# Nanobody mutants against a Leptospiraceae cytochrome c domain-containing protein

Target, a cytochrome c domain-containing protein from Leptospiraceae: MKYLLAMPFVLLLSCTSAQVKTKDDARAAEIWLAACSFCHGVDGKPPAEWADKGMRKFGTFGMKMGFFFGGDKMRAGIARTIAEGKGTEMRPFKGHLTDAEIAALVRHIESL

Starting nanobody (numbered sequentially, not by an antibody scheme): EVQLVESGGGLVQAGGSLRLSCVASGIGADLNFVAWYRQPPGNERDWVATILDDRTLYADSVKGRFTVSRDNAKNTLYLQMNSLEPEDTATYYCWDIDRNIWGQGTLVTVSS

In silico complex, binder last:
Amino acid sequence: MKYLLAMPFVLLLSCTSAQVKTKDDARAAEIWLAACSFCHGVDGKPPAEWADKGMRKFGTFGMKMGFFFGGDKMRAGIARTIAEGKGTEMRPFKGHLTDAEIAALVRHIESL
Amino acid sequence: EVQLVESGGGLVQAGGSLRLSCVASGIGADLNFVAWYRQPPGNERDWVATILDDRTLYADSVKGRFTVSRDNAKNTLYLQMNSLEPEDTATYYCWDIDRNIWGQGTLVTVSS
Repeated sequence: MKYLLAMPFVLLLSCTSAQVKTKDDARAAEIWLAACSFCHGVDGKPPAEWADKGMRKFGTFGMKMGFFFGGDKMRAGIARTIAEGKGTEMRPFKGHLTDAEIAALVRHIESL
Repeated sequence: EVQLVESGGGLVQAGGSLRLSCVASGIGADLNFVAWYRQPPGNERDWVATILDDRTLYADSVKGRFTVSRDNAKNTLYLQMNSLEPEDTATYYCWDIDRNIWGQGTLVTVSS
């Protein structure tokens, strides 16, 4: 079944994608640690406090399917959430991060 | 244009305390989105703590021992480091994330 091949293929794609890093991608990894990981987890798996509040895990099969089927619509939705915030817990980052930095954070999330 | 200058590093014995300062200067300088990072000898930079507007965030390794604070009148970011351990030995950097500007670093050495 392609699922087993997809797991090795996904790892190969992740390795290939990691070979091409922009300046914004390196900065996004640092921003992720400094501003995002407290709630979302370094690896996209929220700490218990935030998981108990319903914070979504990243890097799940469901999210990978969301990126596969949603493509740029999903990426734009995540970028908008980063820029504008969500609810009272996810603050907006427009005014602090550029569009290029936000796009790089979306790529970081996709790579988790 | 905007510059960050760290100070307060030095040699301290395990169990001791230090307070680091990061002074921001230049037109447009502020401390609304800033972080402390550290680089242990021979290793990559690790995130330590972040101020984002009214929120403070800490890496697990320093929670309860380190406190970040800000004095906006002096454009100064502080890192109070208590209960220091040899593993805290590193060059400590402040990073203005909004402006993507790093300070030069200040060396902290914790001896046993």

The structures and binding effects below are model predictions, and experiments could show something different.

## D to S at position 98

This CDR3 mutant scores below the parent, the starting nanobody. Binder D98 hydrogen-bonds to and lies against target H96, but with serine the model cannot place the nanobody reliably. The carboxylate may matter in this particular parent.

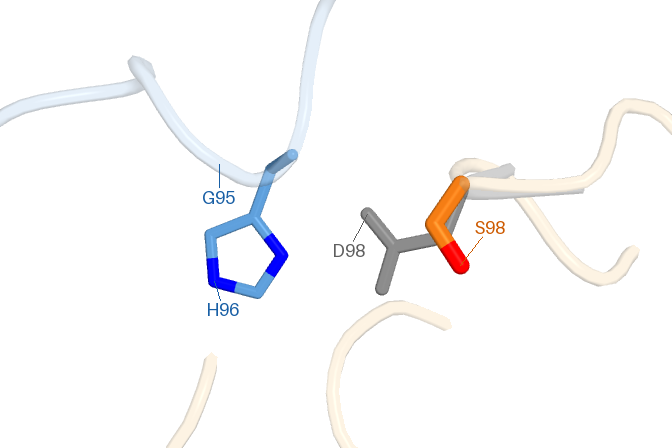
D to S at position 98, overlaid on the parent's pose near target G95 and H96, with the old side chain gray, the new one orange and target residues blue. Only one of the repeated predictions is pictured each time, with dashes for its possible hydrogen bonds; the discussion ignores those that don't recur across predictions.

## L to K at position 57

The predicted effect of this CDR2 change is neutral, so the parent stays. Leucine touches target A35 and F38, while lysine keeps only F38. The pose shifts and binder W47 picks up target E30, perhaps offsetting the loss.

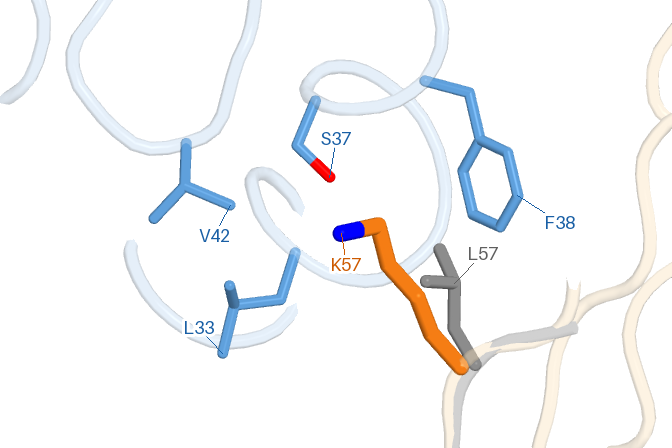
L to K at position 57 near target S37 and F38, with the old binder overlaid on the new pose.

## N to T at position 100

Threonine at this CDR3 site scores below the parent. Binder N100 rests against target R27, and the mutant has no dependable pose. An amide may suit the arginine better than a branched side chain does.

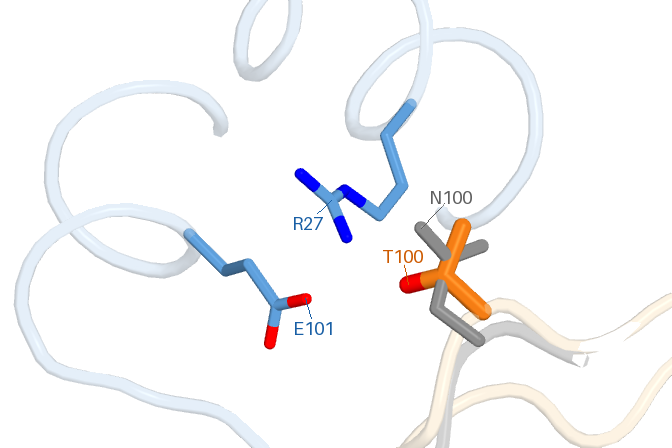
N to T at position 100, overlaid on the parent's pose near target R27 and E101.

## N to Y at position 100

The predicted effect is negative, and the docking is again uncertain. Tyrosine could in principle stack on target R27, but both replacements lose out, suggesting that asparagine's particular shape and polarity fit here.

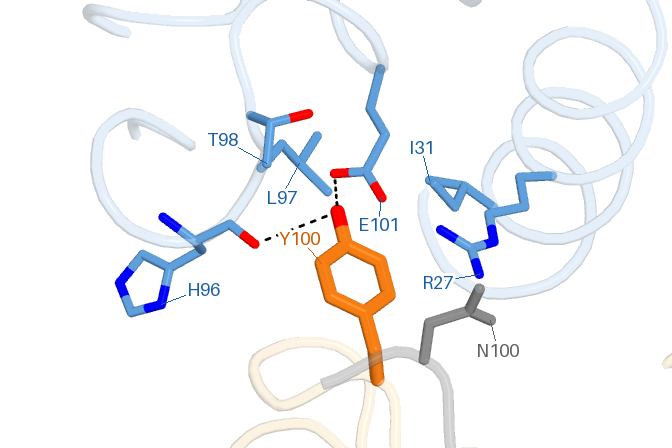
N to Y at position 100 near target R27, I31 and H96.

## W to D at position 95

This CDR3 mutant falls below the parent. Binder W95 lies against target E30, and aspartate leaves no convincing binding mode. Removing a broad ring and putting an acid near a glutamate could both contribute.

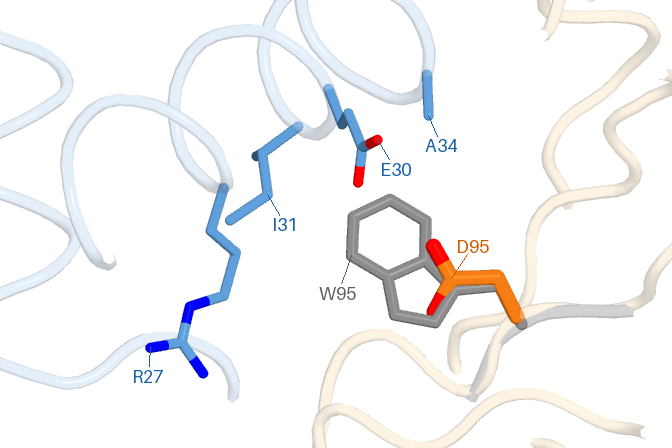
W to D at position 95, overlaid on the parent's pose near target E30, I31 and A34.

## N to D at position 32

In CDR1, this change has a negative predicted effect. Binder N32 only grazes target H96, yet the mutant cannot be docked with confidence. So small a contact does not explain the result.

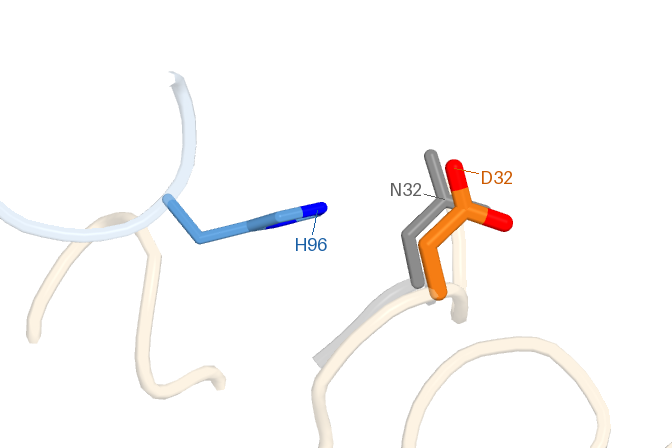
N to D at position 32 beside target H96.

## T to M at position 50

Methionine at this CDR2 site scores below the parent, with an uncertain pose. Binder T50 sits against target A34 and hydrogen-bonds to its backbone. Methionine has no hydroxyl for that bond and probably needs more room.

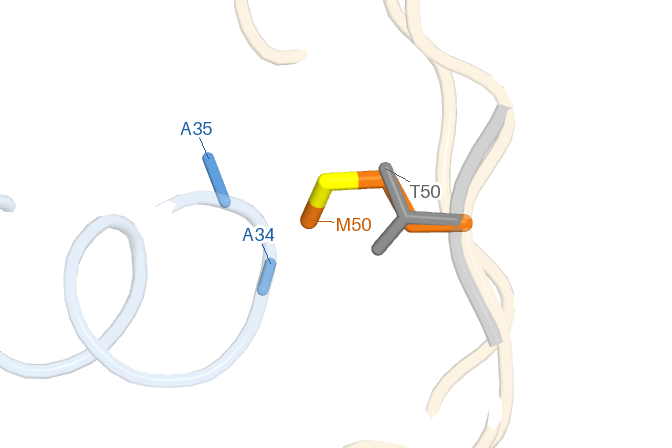
T to M at position 50, overlaid on the parent's pose near target A34 and A35.

## L to H at position 57

The mutant scores above the parent and replaces it. Histidine gives up leucine's contact with target A35 but keeps F38, which binder W47 now touches too. A flat imidazole may pair well with the phenyl ring, helping to gather aromatics around this part of the helix.

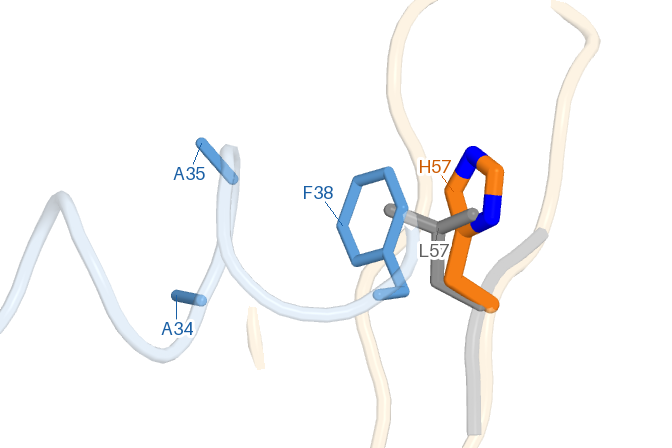
L to H at position 57 near target A34, A35 and F38.

## F to P at position 33

The predicted effect of this CDR1 change is strongly negative. Binder F33 bridges target A35 in the helix and F93 and H96 in the loop, whereas proline yields no reliable complex. It probably cannot span that gap, and may also distort the binder's backbone.

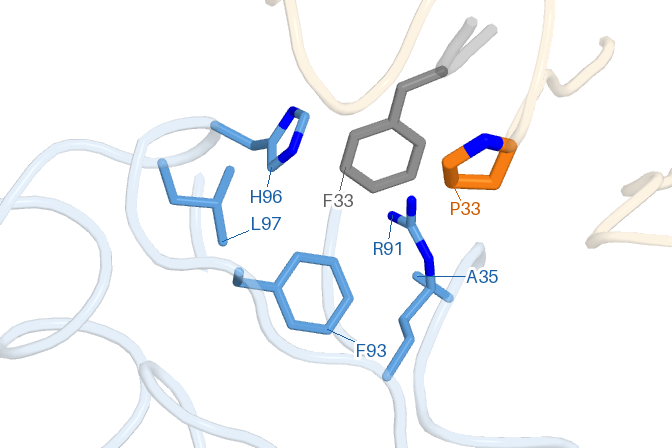
F to P at position 33 near target A35, F93 and H96.

## L to W at position 52

This CDR2 change has a positive predicted effect and is carried forward with H57. Leucine touches target R91 and F93. Tryptophan keeps both, reaches H96 and adds a hydrogen bond to R91 that involves backbone.

Binder R55 also gains hydrogen bonds to the backbone of target T88 and E89, though it comes close to the like-charged R91. The broad indole seems to seat CDR2 more fully against the target loop.

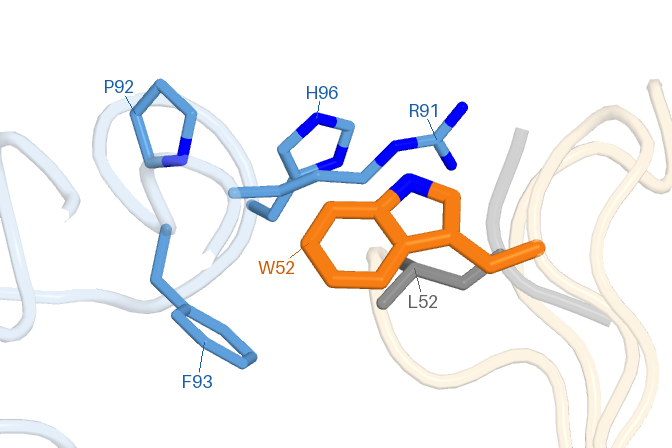
L to W at position 52 near target R91, P92, F93 and H96.

## R to S at position 55

This CDR2 mutant scores level with the parent and is not kept. Serine loses the backbone bonds to target T88 and E89 and hardly reaches R91. It also removes the repulsion between the two arginines, so the effects may cancel.

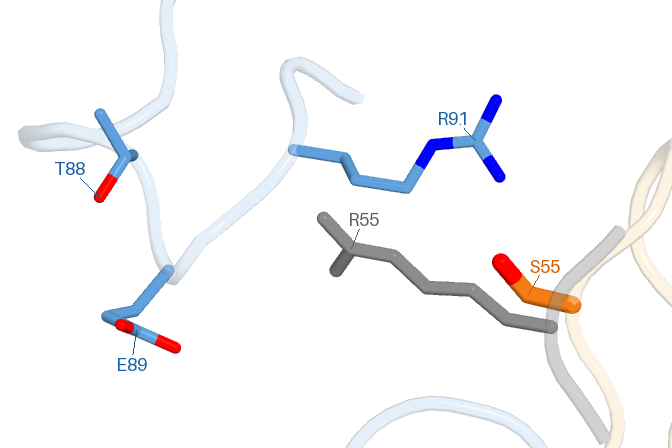
R to S at position 55 near target T88, E89 and R91.

## T to W at position 50

Tryptophan here scores far below the parent and gives no trustworthy pose. Threonine's bond to the backbone of target A34 implies a close approach to the helix, which probably leaves no space for an indole.

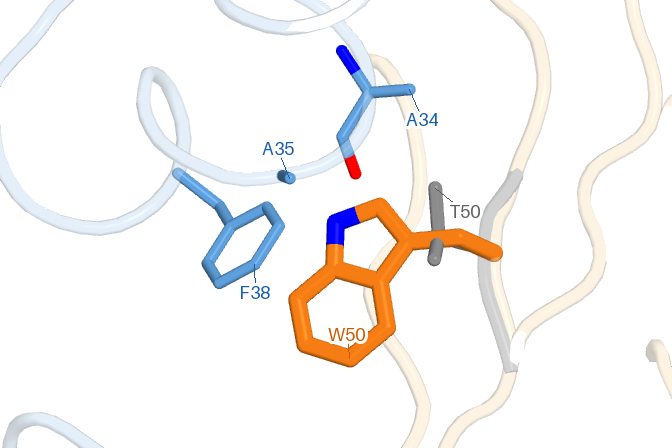
T to W at position 50, overlaid on the parent's pose near target A34, A35 and F38.

## H to G at position 57

The predicted effect is strongly negative. Glycine removes the side chain resting on target F38, and the model no longer settles on a pose. Extra flexibility in CDR2 may add to the cost.

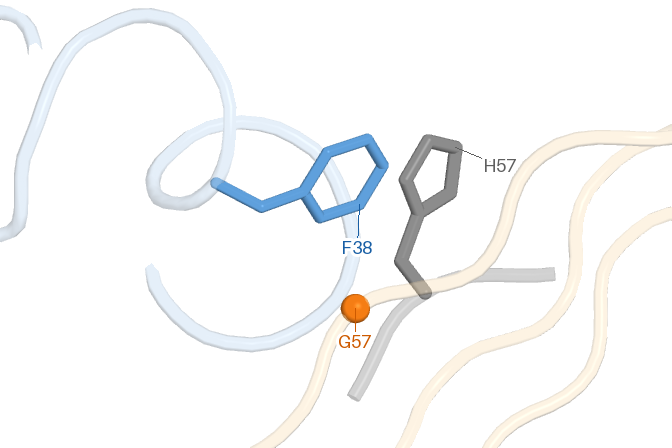
H to G at position 57 beside target F38.

## H to I at position 57

Isoleucine lands far below the parent, with no reliable placement to replace histidine's contact with target F38. Leucine and lysine both reached F38 in an earlier background, so hydrophobicity alone is unlikely to decide this site. Branching next to the backbone may be the problem.

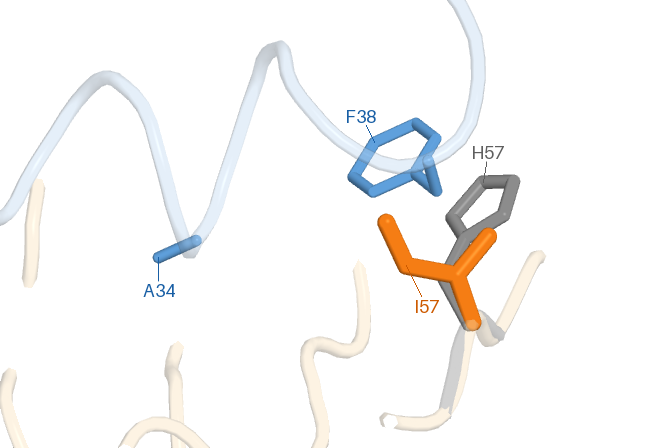
H to I at position 57, overlaid on the parent's pose near target A34 and F38.

## T to Q at position 50

This change has a strongly negative predicted effect, and the pose is uncertain. Glutamine can hydrogen-bond, but is likely too long to copy threonine's bond to target A34. Together with methionine and tryptophan, it points to a size limit.

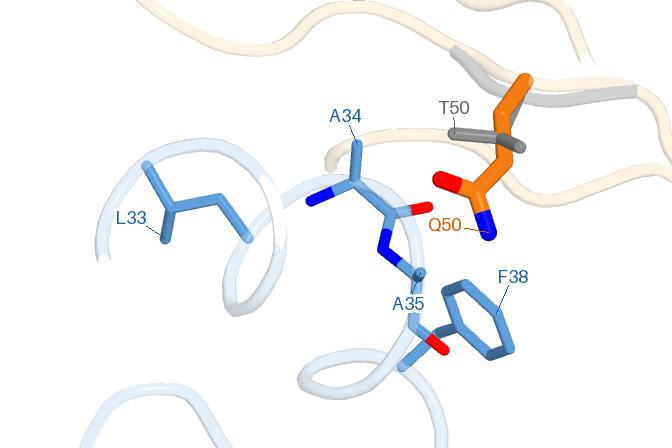
T to Q at position 50, overlaid on the parent's pose near target L33, A34, A35 and F38.

## F to N at position 33

The mutant scores far below the parent. Asparagine hydrogen-bonds to target H96 but gives up phenylalanine's packing against A35, F93 and H96. Binder W52 and W95 pick up target A35 and A34 respectively, while the backbone-mediated bonds from W52 to target R91 and from R55 to target T88 and E89 disappear. The phenyl ring apparently supports its neighbors' contacts as well as its own.

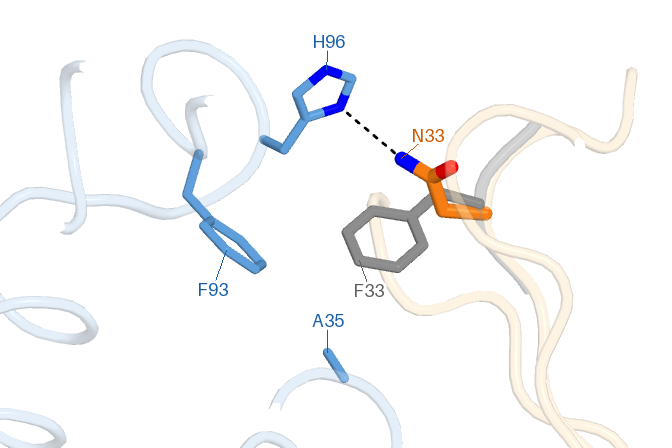
F to N at position 33 near target A35, F93 and H96.

## D to S at position 98, with W52 and H57

This time the predicted effect is positive, and the mutant becomes the parent. Serine keeps aspartate's hydrogen bond and packing with target H96, and binder D54 gains a salt bridge to target R91.

The same change scored below the starting nanobody. Perhaps W52 and H57 now hold the pose well enough for a small hydroxyl to suffice, though neither is tested alone with serine. A rejected change can be worth revisiting once its surroundings differ.

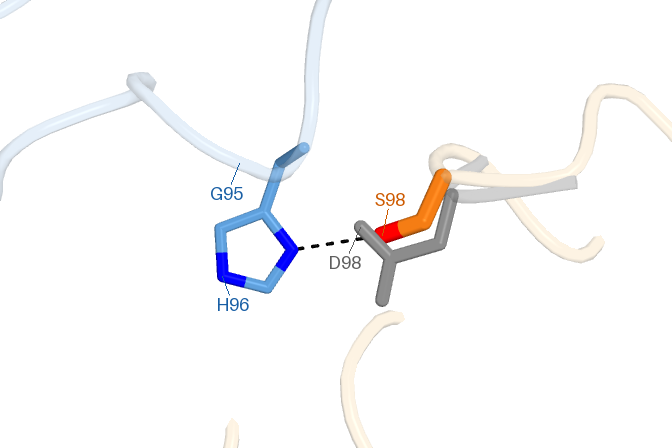
D to S at position 98 near target G95 and H96.

## D to Y at position 54

The predicted effect of this CDR2 change is neutral, and D54 stays. Tyrosine loses the salt bridge to target R91 and makes no lasting contact, while binder R55 loses its bond to target E89. A new backbone-mediated bond between binder I97 and target R27 may compensate. Either way, the salt bridge looks dispensable.

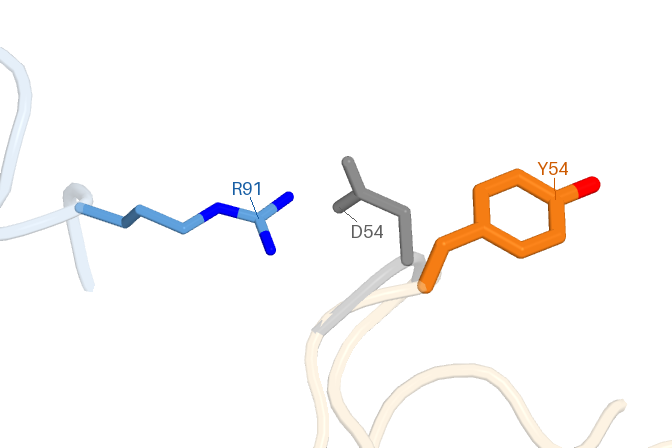
D to Y at position 54 beside target R91.

## W to M at position 52

Methionine scores far below the parent. It still touches target R91 and F93 and adds F38, but loses the H96 contact and the hydrogen bond to R91. Binder D54's salt bridge and R55's bond to target T88 go too.

Binder T50 gains packing on target A34, I97 bonds to target R27, and the arginine repulsion eases, yet these fall short. As with leucine, an aliphatic chain seems unable to organize this patch as the indole does.

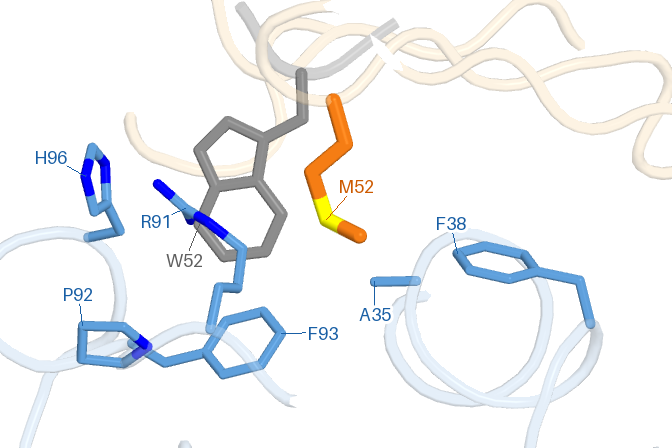
W to M at position 52 near target F38, R91, F93 and H96.

## The resulting design

The best design combines L to H at position 57, L to W at position 52 and D to S at position 98. It scores far above the starting nanobody, with a confidently predicted interface.

Final sequence: EVQLVESGGGLVQAGGSLRLSCVASGIGADLNFVAWYRQPPGNERDWVATIWDDRTHYADSVKGRFTVSRDNAKNTLYLQMNSLEPEDTATYYCWDISRNIWGQGTLVTVSS

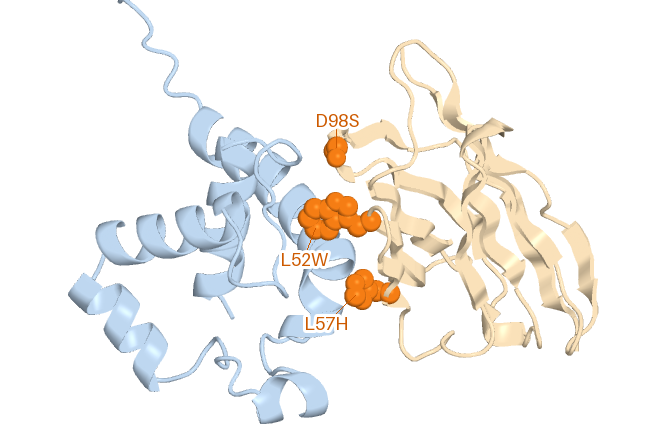
The whole final complex, with the target pale blue, the binder pale orange and the side chains that differ from the start as orange spheres.

## What this target wants from a binder

The predictions favor aromatics against the target's R91–H96 loop: binder W52 across R91, F93 and H96, and binder F33 linking that loop to target A35. Along the helical surface, they favor histidine at binder position 57 against target F38, compact T50 bonding to the backbone of A34, W95 against E30 and I31, and N100 bonding to R27. Framework residues Y37, W47 and W102 also contact this surface, but their contributions are untested.

At binder position 98, the predictions favor serine against target H96, though only in the design already carrying W52 and H57. Binder D54 and R55 look more negotiable, since each can be replaced with little predicted effect.

The changes to avoid, by these predictions, are larger side chains at binder position 50, loss of the rings at 33, 52 or 95, glycine or isoleucine at 57, threonine or tyrosine at 100, and aspartate at 32.